The target is the ribosomal processing cysteine protease Prp from Clostridia, or possibly one domain of it: MIKIEILRKENSTVGFKISGHALSQAEMKKASGLYDLICNSVSVLSQSVVIGIEEVLGIKTNYEIRDGYLYLNLSNLKSEDIDKCQLLLLTFEKSIESVIESIKLNFGTKKDGEYIRLVKEEVY

The starting binder is a nanobody of 123 residues: QLQLVESGGGLVQPGGSLRLSCEASGFTEAPLEDGWYRQAPGKQRELVAFINIFGGIGYADSVKGRFTISRDNAKNTVYLQMNSLRPEDTAIYYCAKLLLVRRRGSLRREQYWGKGTPVTVSS

Co-folded model of the target and the binder:
């Protein structure tokens, strides 16, 4: 399962924490490529946010990439810079919601909870 | 000193199997992707398989169902299990790691390559 935590601070989104695990051989066969599609979508979408902030907005981040884990936390940036990032961060969140909705429409609600979960977390 | 070292290549008959290994050293950050590529004589290097940071996998159509990529992060090693080999699989096989690196304040996606291991499939 991929878990995506949207990090909130007051009225702003300040990042995300993404964690995922490889499925077993049996689970991968049962998934019929759906989990691979979800994992690749999340990977590219999350990378585009980090690249967009640093390369397009010119704002340095303290992102962290580890095995099965991608973390972006902007809460220590000044408010002006956090505000500039909102378009990218909200687009990411809405894109993930769209992926989850597509799974529901094509495979039913049980399948969406099996492979991907989106939650919101308040940070301080 | 980032190094990728492939092993497990060789000569095999059609229908046979090989398991390629790619051992990494000197990498302090996890890659965005681990991949296997191949280059046959006179052809461009092509993607064979990849596995991303979250465990998502993709294969070239020509190898689907025959090849399996896997990763053992405790050993810093990526594998390519190649079954039902065909003469058209003959190539030099390269492992690759895609990293997100910062250079002079600019964030870049950079591919790191091994030296390759030859695979020959012939009678």
């Amino acid at each position: 399962m991929i878990k995506i935590e949207i990090l909130r601070k007051e009225n702003s989104t300040v990042g995300f924490k993404i964690s995922g695990h490889a499925l077993s051989q049996a689970e991968m066969k049962k998934a019929s490529g759906l989990y691979d599609l979800i994992c690749n979508s999340v990977s590219v979408l999350s990378q585009s946010v980090v690249i967009g902030i640093e390369e397009v907005l010119g704002i340095k981040t303290n992102y962290e990439i580890r095995d099965g884990y991608l973390y972006l936390n902007l809460s220590n940036l000044k408010s002006e810079d956090i505000d500039k990032c909102q378009l990218l961060l909200l687009t990411f969140e809405k894109s993930i919601e769209s992926v989850i909705e597509s799974i529901k429409l094509n495979f039913g609600t049980k399948k969406d909870g099996e492979y991907i979960r989106l939650v919101k977390e308040e940070v301080y | 000193q980032l190094q990728l070292v492939e092993s497990g290549g060789g000569l095999v008959q059609p229908g046979g199997s090989l398991r390629l290994s790619c051992e990494a050293s000197g990498f302090t950050e996890a890659p965005l992707e681990d991949g296997w590529y191949r280059q046959a004589p006179g052809k461009q290097r092509e993607l064979v398989a990849f596995i991303n940071i979250f465990g998502g996998i993709g294969y070239a159509d020509s190898v689907k169902g025959r090849f399996t990529i896997s990763r053992d992060n405790a050993k810093n090693t990526v594998y390519l299990q190649m079954n039902s080999l065909r003469p058209e699989d003959t190539a030099i096989y390269y492992c690759a790691k895609l990293l997100l690196v910062r250079r002079r304040g600019s964030l870049r996606r950079e591919q790191y390559w091994g030296k390759g291991t030859p695979v020959t499939v012939s009678s």

Residues are numbered sequentially along each chain, without an antibody numbering scheme. The site takes in the target's helical residues from Asp36 to Glu55 and a stretch of loop and strand from Lys60 to Leu70. The binder's CDR1 lies over target Gln47 and Ile65, CDR2 around Cys39, Ser43 and Gly68, and CDR3 near Ile51, Glu54 and Glu55.

Each variant is made from the best design so far, called the reference, and compared with it. All structures and outcomes are computed, and none has been measured.

The first variant has phenylalanine in place of Arg109, a CDR3 residue that hydrogen-bonds to target Gln47 and rests against Ile51. If this mutation is engineered into the binder, the target is predicted to find it a far looser partner. The ring cannot be placed reliably, but a likely cost is the loss of arginine's polar tip.

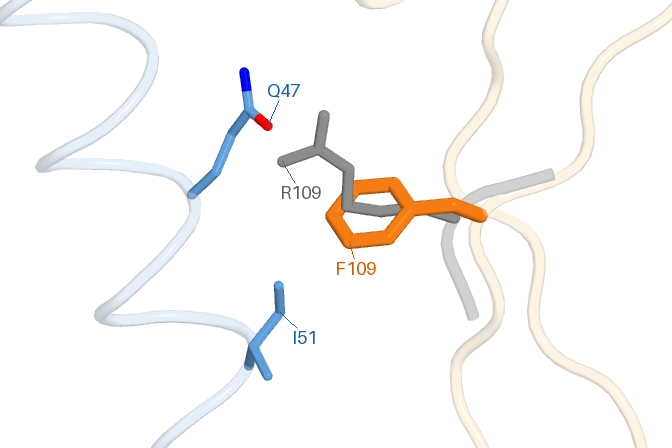
Phenylalanine (orange) in place of binder Arg109 (gray), with target Gln47 and Ile51 in blue. Each close-up shows one of several predicted models, with close polar atoms joined by dashes; some don't hold up in repeat predictions, and the text doesn't count them.

Also in CDR3, aspartate goes in place of Arg102, which forms a salt bridge with target Glu54 and a hydrogen bond to the Thr61 backbone. In terms of predicted binding, this makes the binder inferior to the reference. The new arrangement is uncertain, although a short, acidic side chain would probably repel the glutamate that arginine attracts.

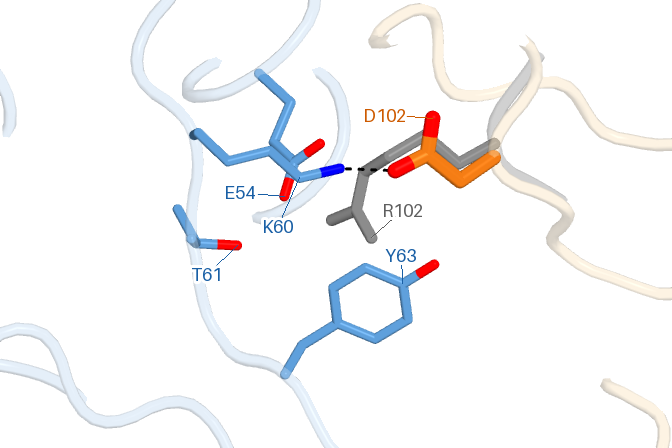
Aspartate in place of binder Arg102, with target Glu54, Lys60, Thr61 and Tyr63.

Next comes tyrosine in place of Leu107. This CDR3 leucine lies against target Val50, Ile51, Glu54, Glu55 and Tyr63, and its backbone hydrogen-bonds to Glu55. Computed binding after the mutation is reduced. No dependable structure shows why, but the tyrosine hydroxyl may be hard to accommodate on this partly nonpolar patch.

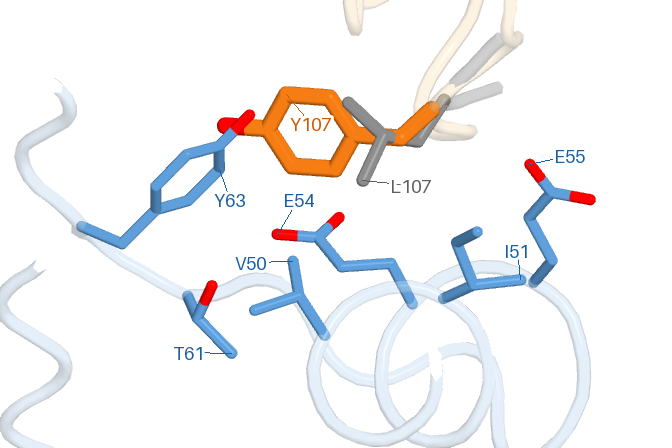
Tyrosine in place of binder Leu107, with target Val50, Ile51, Glu54, Glu55 and Tyr63.

Phenylalanine in place of Leu107 alters the same contact with the target's helix and Tyr63. With this mutation, the target is expected to find the binder a tighter partner, and the variant becomes the reference. The ring touches target Ile51, Glu54, Glu55 and Tyr63, while the Val50 contact, the backbone bond to Glu55 and the bond from binder Arg109 to target Gln47 disappear. These contacts alone do not explain the gain. A broad nonpolar face may suit the patch, and the contrast with tyrosine points to the hydroxyl as the earlier problem.

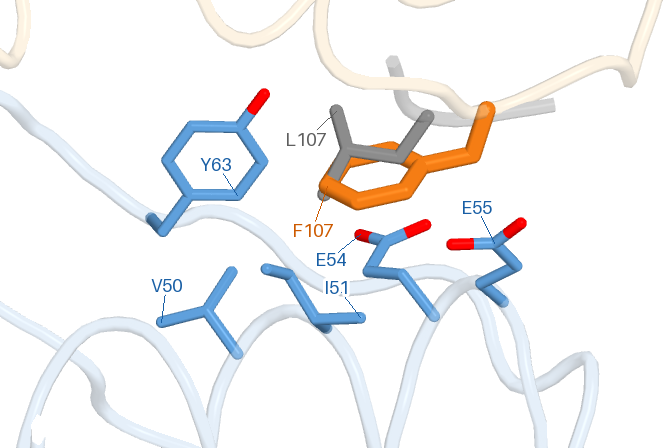
Phenylalanine in place of binder Leu107, with target Val50, Ile51, Glu54, Glu55 and Tyr63.

In CDR1, histidine goes in place of Leu32, which leans on target Gln47. As far as modelled binding is concerned, the variant is far inferior to the reference. Its geometry is unresolved, but a rigid, polar ring may be a poor substitute for an aliphatic side chain here.

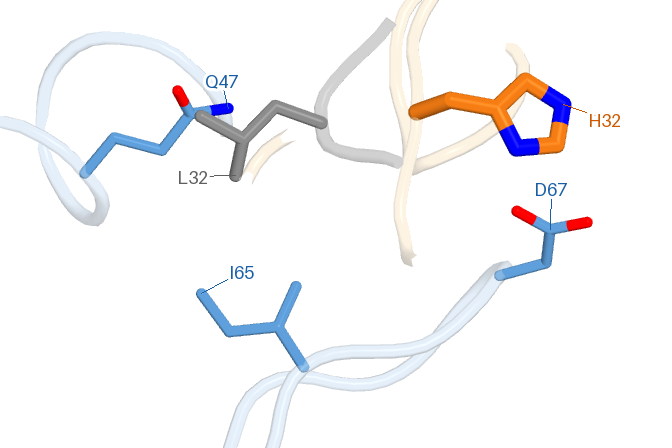
Histidine in place of binder Leu32, with target Gln47, Ile65 and Asp67.

In CDR2, leucine goes in place of Gly55, which only grazes target Asp36. Predicted binding after this change is greatly reduced, and no trustworthy arrangement of the complex emerges. Glycine needs little room and allows unusual backbone angles, and either property could matter in this loop.

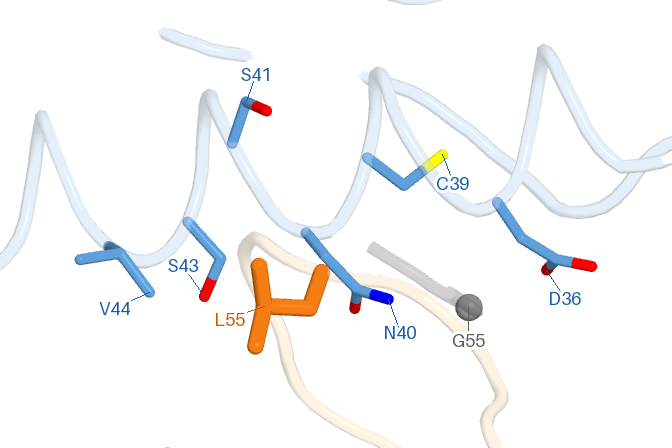
Leucine in place of binder Gly55, overlaid on the earlier design's pose, with target Asp36, Cys39, Asn40 and Ser43.

Another variant has valine in place of Leu32, the CDR1 neighbor of target Gln47. If valine is built in, the target is predicted to hold the binder more tightly, so Val32 joins Phe107 in the reference. Valine keeps the Gln47 contact and adds target Ile65. Elsewhere, binder Ile53 now meets Gln47, and Phe107 reaches target Val50. The shorter side chain may let the loops settle closer to the surface.

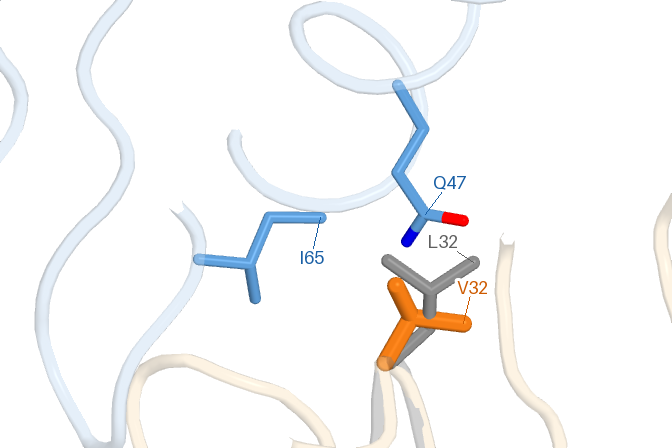
Valine in place of binder Leu32, with target Gln47 and Ile65.

Tryptophan in place of Asn52 changes a CDR2 residue that hydrogen-bonds to target Asn40 and the Cys39 backbone and sits against Asn40 and Ser43. In terms of computed binding, this leaves the binder far below the reference. The indole touches target Asn40, Ser43 and Val44 but makes neither hydrogen bond. Binder Phe50 also loses target Asn40, and binder Phe54 loses Cys39, suggesting that the bulky ring displaces its neighbors.

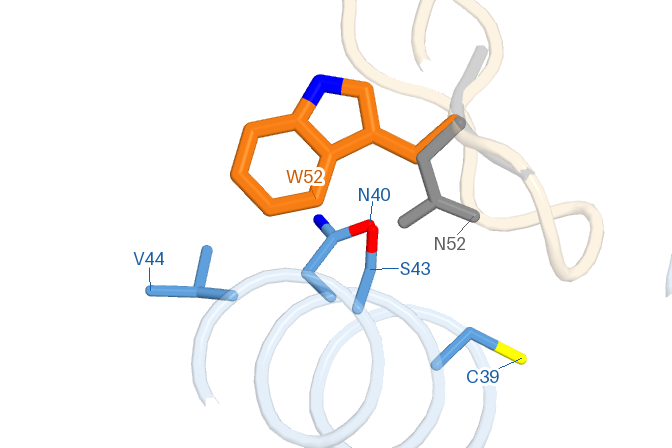
Tryptophan in place of binder Asn52, with target Cys39, Asn40, Ser43 and Val44.

Leucine in place of Phe107 restores the original residue, now alongside Val32, where the ring covers target Val50, Ile51, Glu54, Glu55 and Tyr63. Binding after the reversal is predicted to be reduced. Leucine touches the same residues and recovers the backbone bond to Glu55. Binder Leu100 regains target Ile51 and Arg109 its bond to Gln47, while Val32 loses target Ile65. The fit obtained with phenylalanine seems to be worth more than the recovered hydrogen bonds.

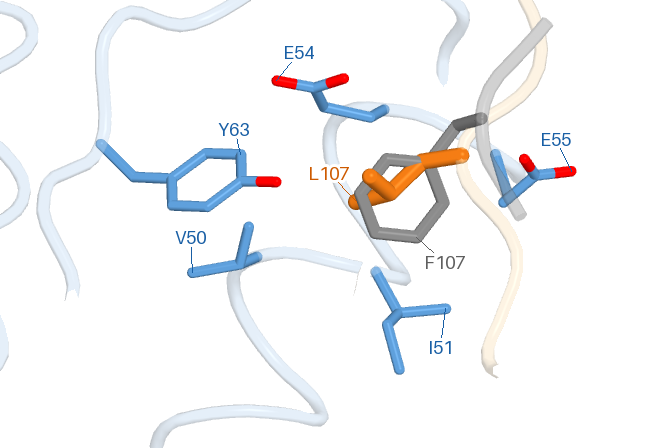
Leucine in place of binder Phe107, with target Val50, Ile51, Glu54, Glu55 and Tyr63.

Tyrosine in place of Phe54 adds a hydroxyl to a CDR2 ring surrounded by target Ile18, Cys39, Val42, Ser43, Gly68, Tyr69 and Leu70. The target is expected to find this variant a much looser partner. Tyrosine keeps those contacts and hydrogen-bonds to target Ser46, while target Gln47 gains a bond from binder Arg109 and loses contact with Ile53. Burying a hydroxyl in this largely nonpolar pocket probably costs more than the new bonds repay.

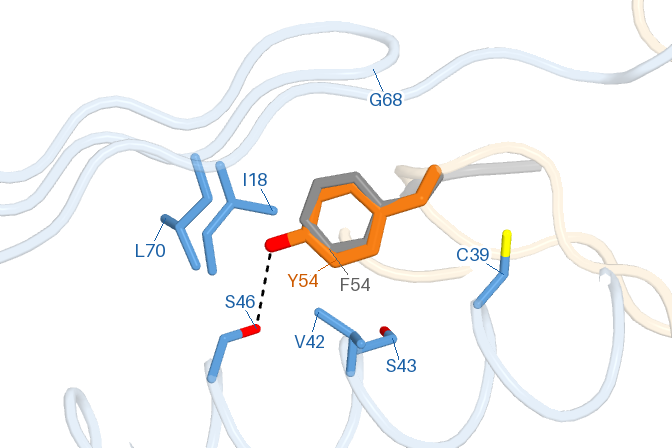
Tyrosine in place of binder Phe54, with target Ile18, Cys39, Val42, Ser46 and Leu70.

Isoleucine in place of Phe54 offers the same pocket a branched aliphatic side chain. In predicted binding, the result is far inferior to the reference. The model gives no secure placement, but isoleucine may be too short to fill the space. Taken with tyrosine, this suggests a pocket that selects for both shape and nonpolar character.

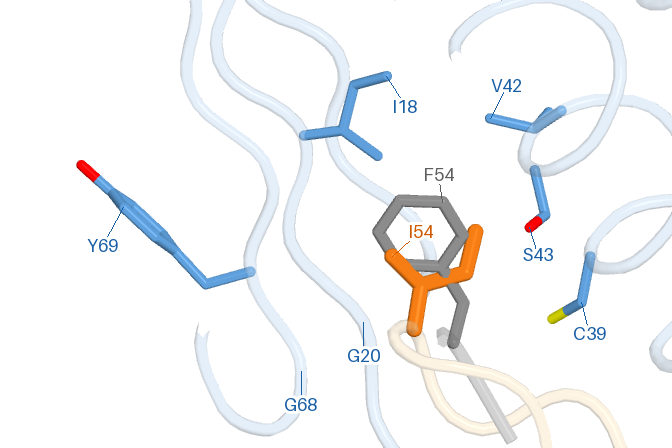
Isoleucine in place of binder Phe54, with target Ile18, Cys39, Val42, Ser43 and Tyr69.

In CDR3, leucine goes in place of Arg109, which in the current reference forms a salt bridge with target Glu55. Modelled binding after this mutation is sharply reduced. The new contacts cannot be assigned, though leucine has no charge to pair with the glutamate, and that is a plausible cause.

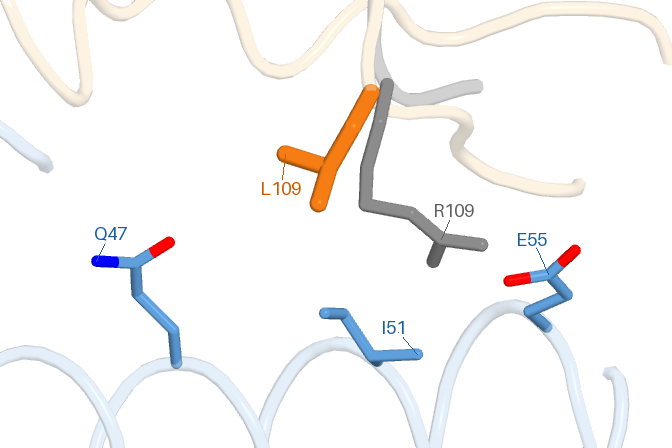
Leucine in place of binder Arg109, overlaid on the earlier design's pose, with target Gln47, Ile51 and Glu55.

Phenylalanine in place of Leu100 enlarges a CDR3 residue that at this stage rests on target Ile65. If this mutation is introduced, the target is predicted to find the binder a tighter partner, and Phe100 is carried forward with Val32 and Phe107. The ring retains Ile65 and extends to target Gln47, Val50, Ile51 and Tyr63. It apparently fills space between helix and strand that leucine leaves open.

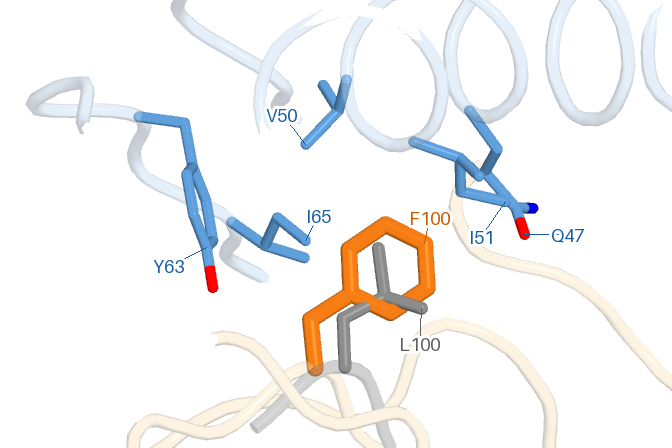
Phenylalanine in place of binder Leu100, with target Gln47, Val50, Ile51, Tyr63 and Ile65.

In CDR2, methionine goes in place of Ile57, whose backbone hydrogen-bonds to target Asp36. In terms of expected binding, the variant is on par with the reference, which keeps isoleucine. The methionine backbone bonds to both Asp36 and target Asn40. Because the main chain makes these contacts, the choice between the two side chains may matter little.

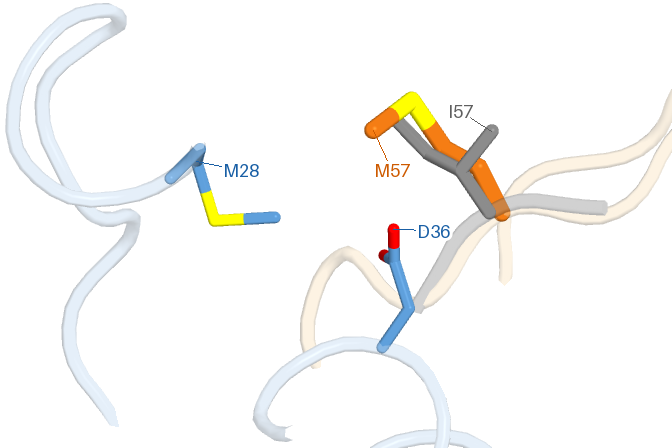
Methionine in place of binder Ile57, with target Met28 and Asp36.

Tyrosine goes in place of Arg109, which now lies against target Ile51 as well as pairing with Glu55. Computed binding after the exchange is greatly reduced. Tyrosine hydrogen-bonds to target Gln47, and the backbones of binder Phe54 and Phe107 gain bonds to target Tyr35 and Glu55, respectively. However, the salt bridge is gone, as are the contacts of binder Val32 with Gln47 and Asn52 with Ser43, and the backbone bond from binder Ile53 to target Gly68. Every replacement tried for Arg109 removes its positive charge, which is the likeliest common cause.

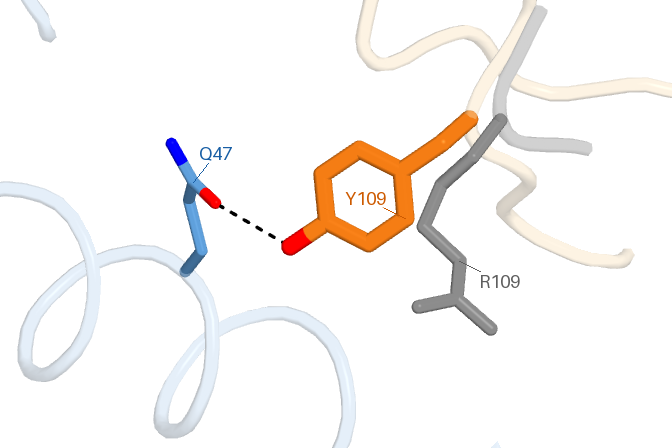
Tyrosine in place of binder Arg109, with the earlier binder overlaid on the new pose beside target Gln47.

Glutamate in place of Gly56 adds a side chain where CDR2 just brushes target Asp36, Cys39 and Asn40. With it, the target is predicted to find the binder a far looser partner. The structure is too uncertain to show why, but crowding, loop strain or repulsion from Asp36 could each contribute.

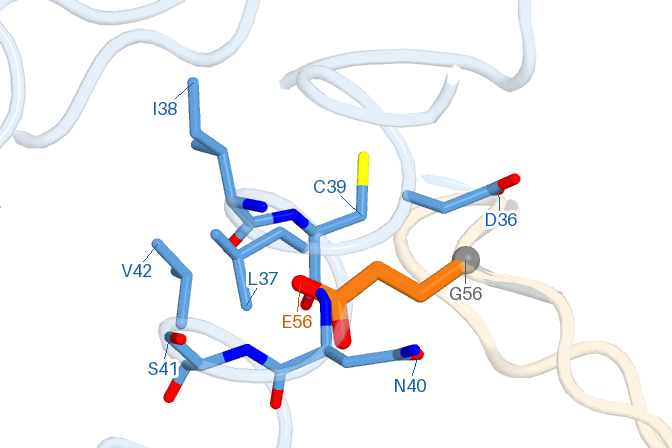
Glutamate in place of binder Gly56, overlaid on the earlier design's pose, with target Asp36 through Val42.

The best design overall has valine in place of Leu32 and phenylalanine in place of both Leu100 and Leu107. Its interface is modelled with confidence, and it is predicted to bind far better than the starting nanobody.

Its sequence is: QLQLVESGGGLVQPGGSLRLSCEASGFTEAPVEDGWYRQAPGKQRELVAFINIFGGIGYADSVKGRFTISRDNAKNTVYLQMNSLRPEDTAIYYCAKLLFVRRRGSFRREQYWGKGTPVTVSS

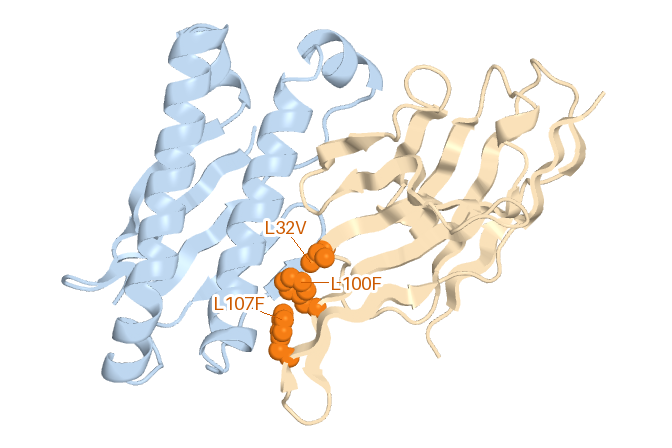
The final complex, with the target in pale blue, the binder in pale orange, and binder Val32, Phe100 and Phe107 as orange spheres.

For this target, the predictions favor closely fitted nonpolar side chains in two regions. In CDR2, Phe54 occupies the pocket lined by target Ile18, Val42 and Leu70. In CDR3, phenylalanines at 100 and 107 cover target Val50, Ile51 and Tyr63. Larger is not always better, since binder position 32, over target Gln47 and Ile65, does best with compact valine among the residues tried.

Around this core, the predictions favor keeping the polar contacts. Binder Arg102 and Arg109 pair with target Glu54 and Glu55, the small Asn52 bonds to target Asn40, and the backbones of Ile53 and Ile57 bond to target Gly68 and Asp36. Position 57 accepts either isoleucine or methionine. The changes they disfavor are a ring hydroxyl at binder position 54 or 107, a smaller aliphatic residue at 54, histidine at 32, a bulky ring at 52, removal or reversal of the arginine charges, and added side chains at Gly55 and Gly56, even though those glycines hardly contact the target.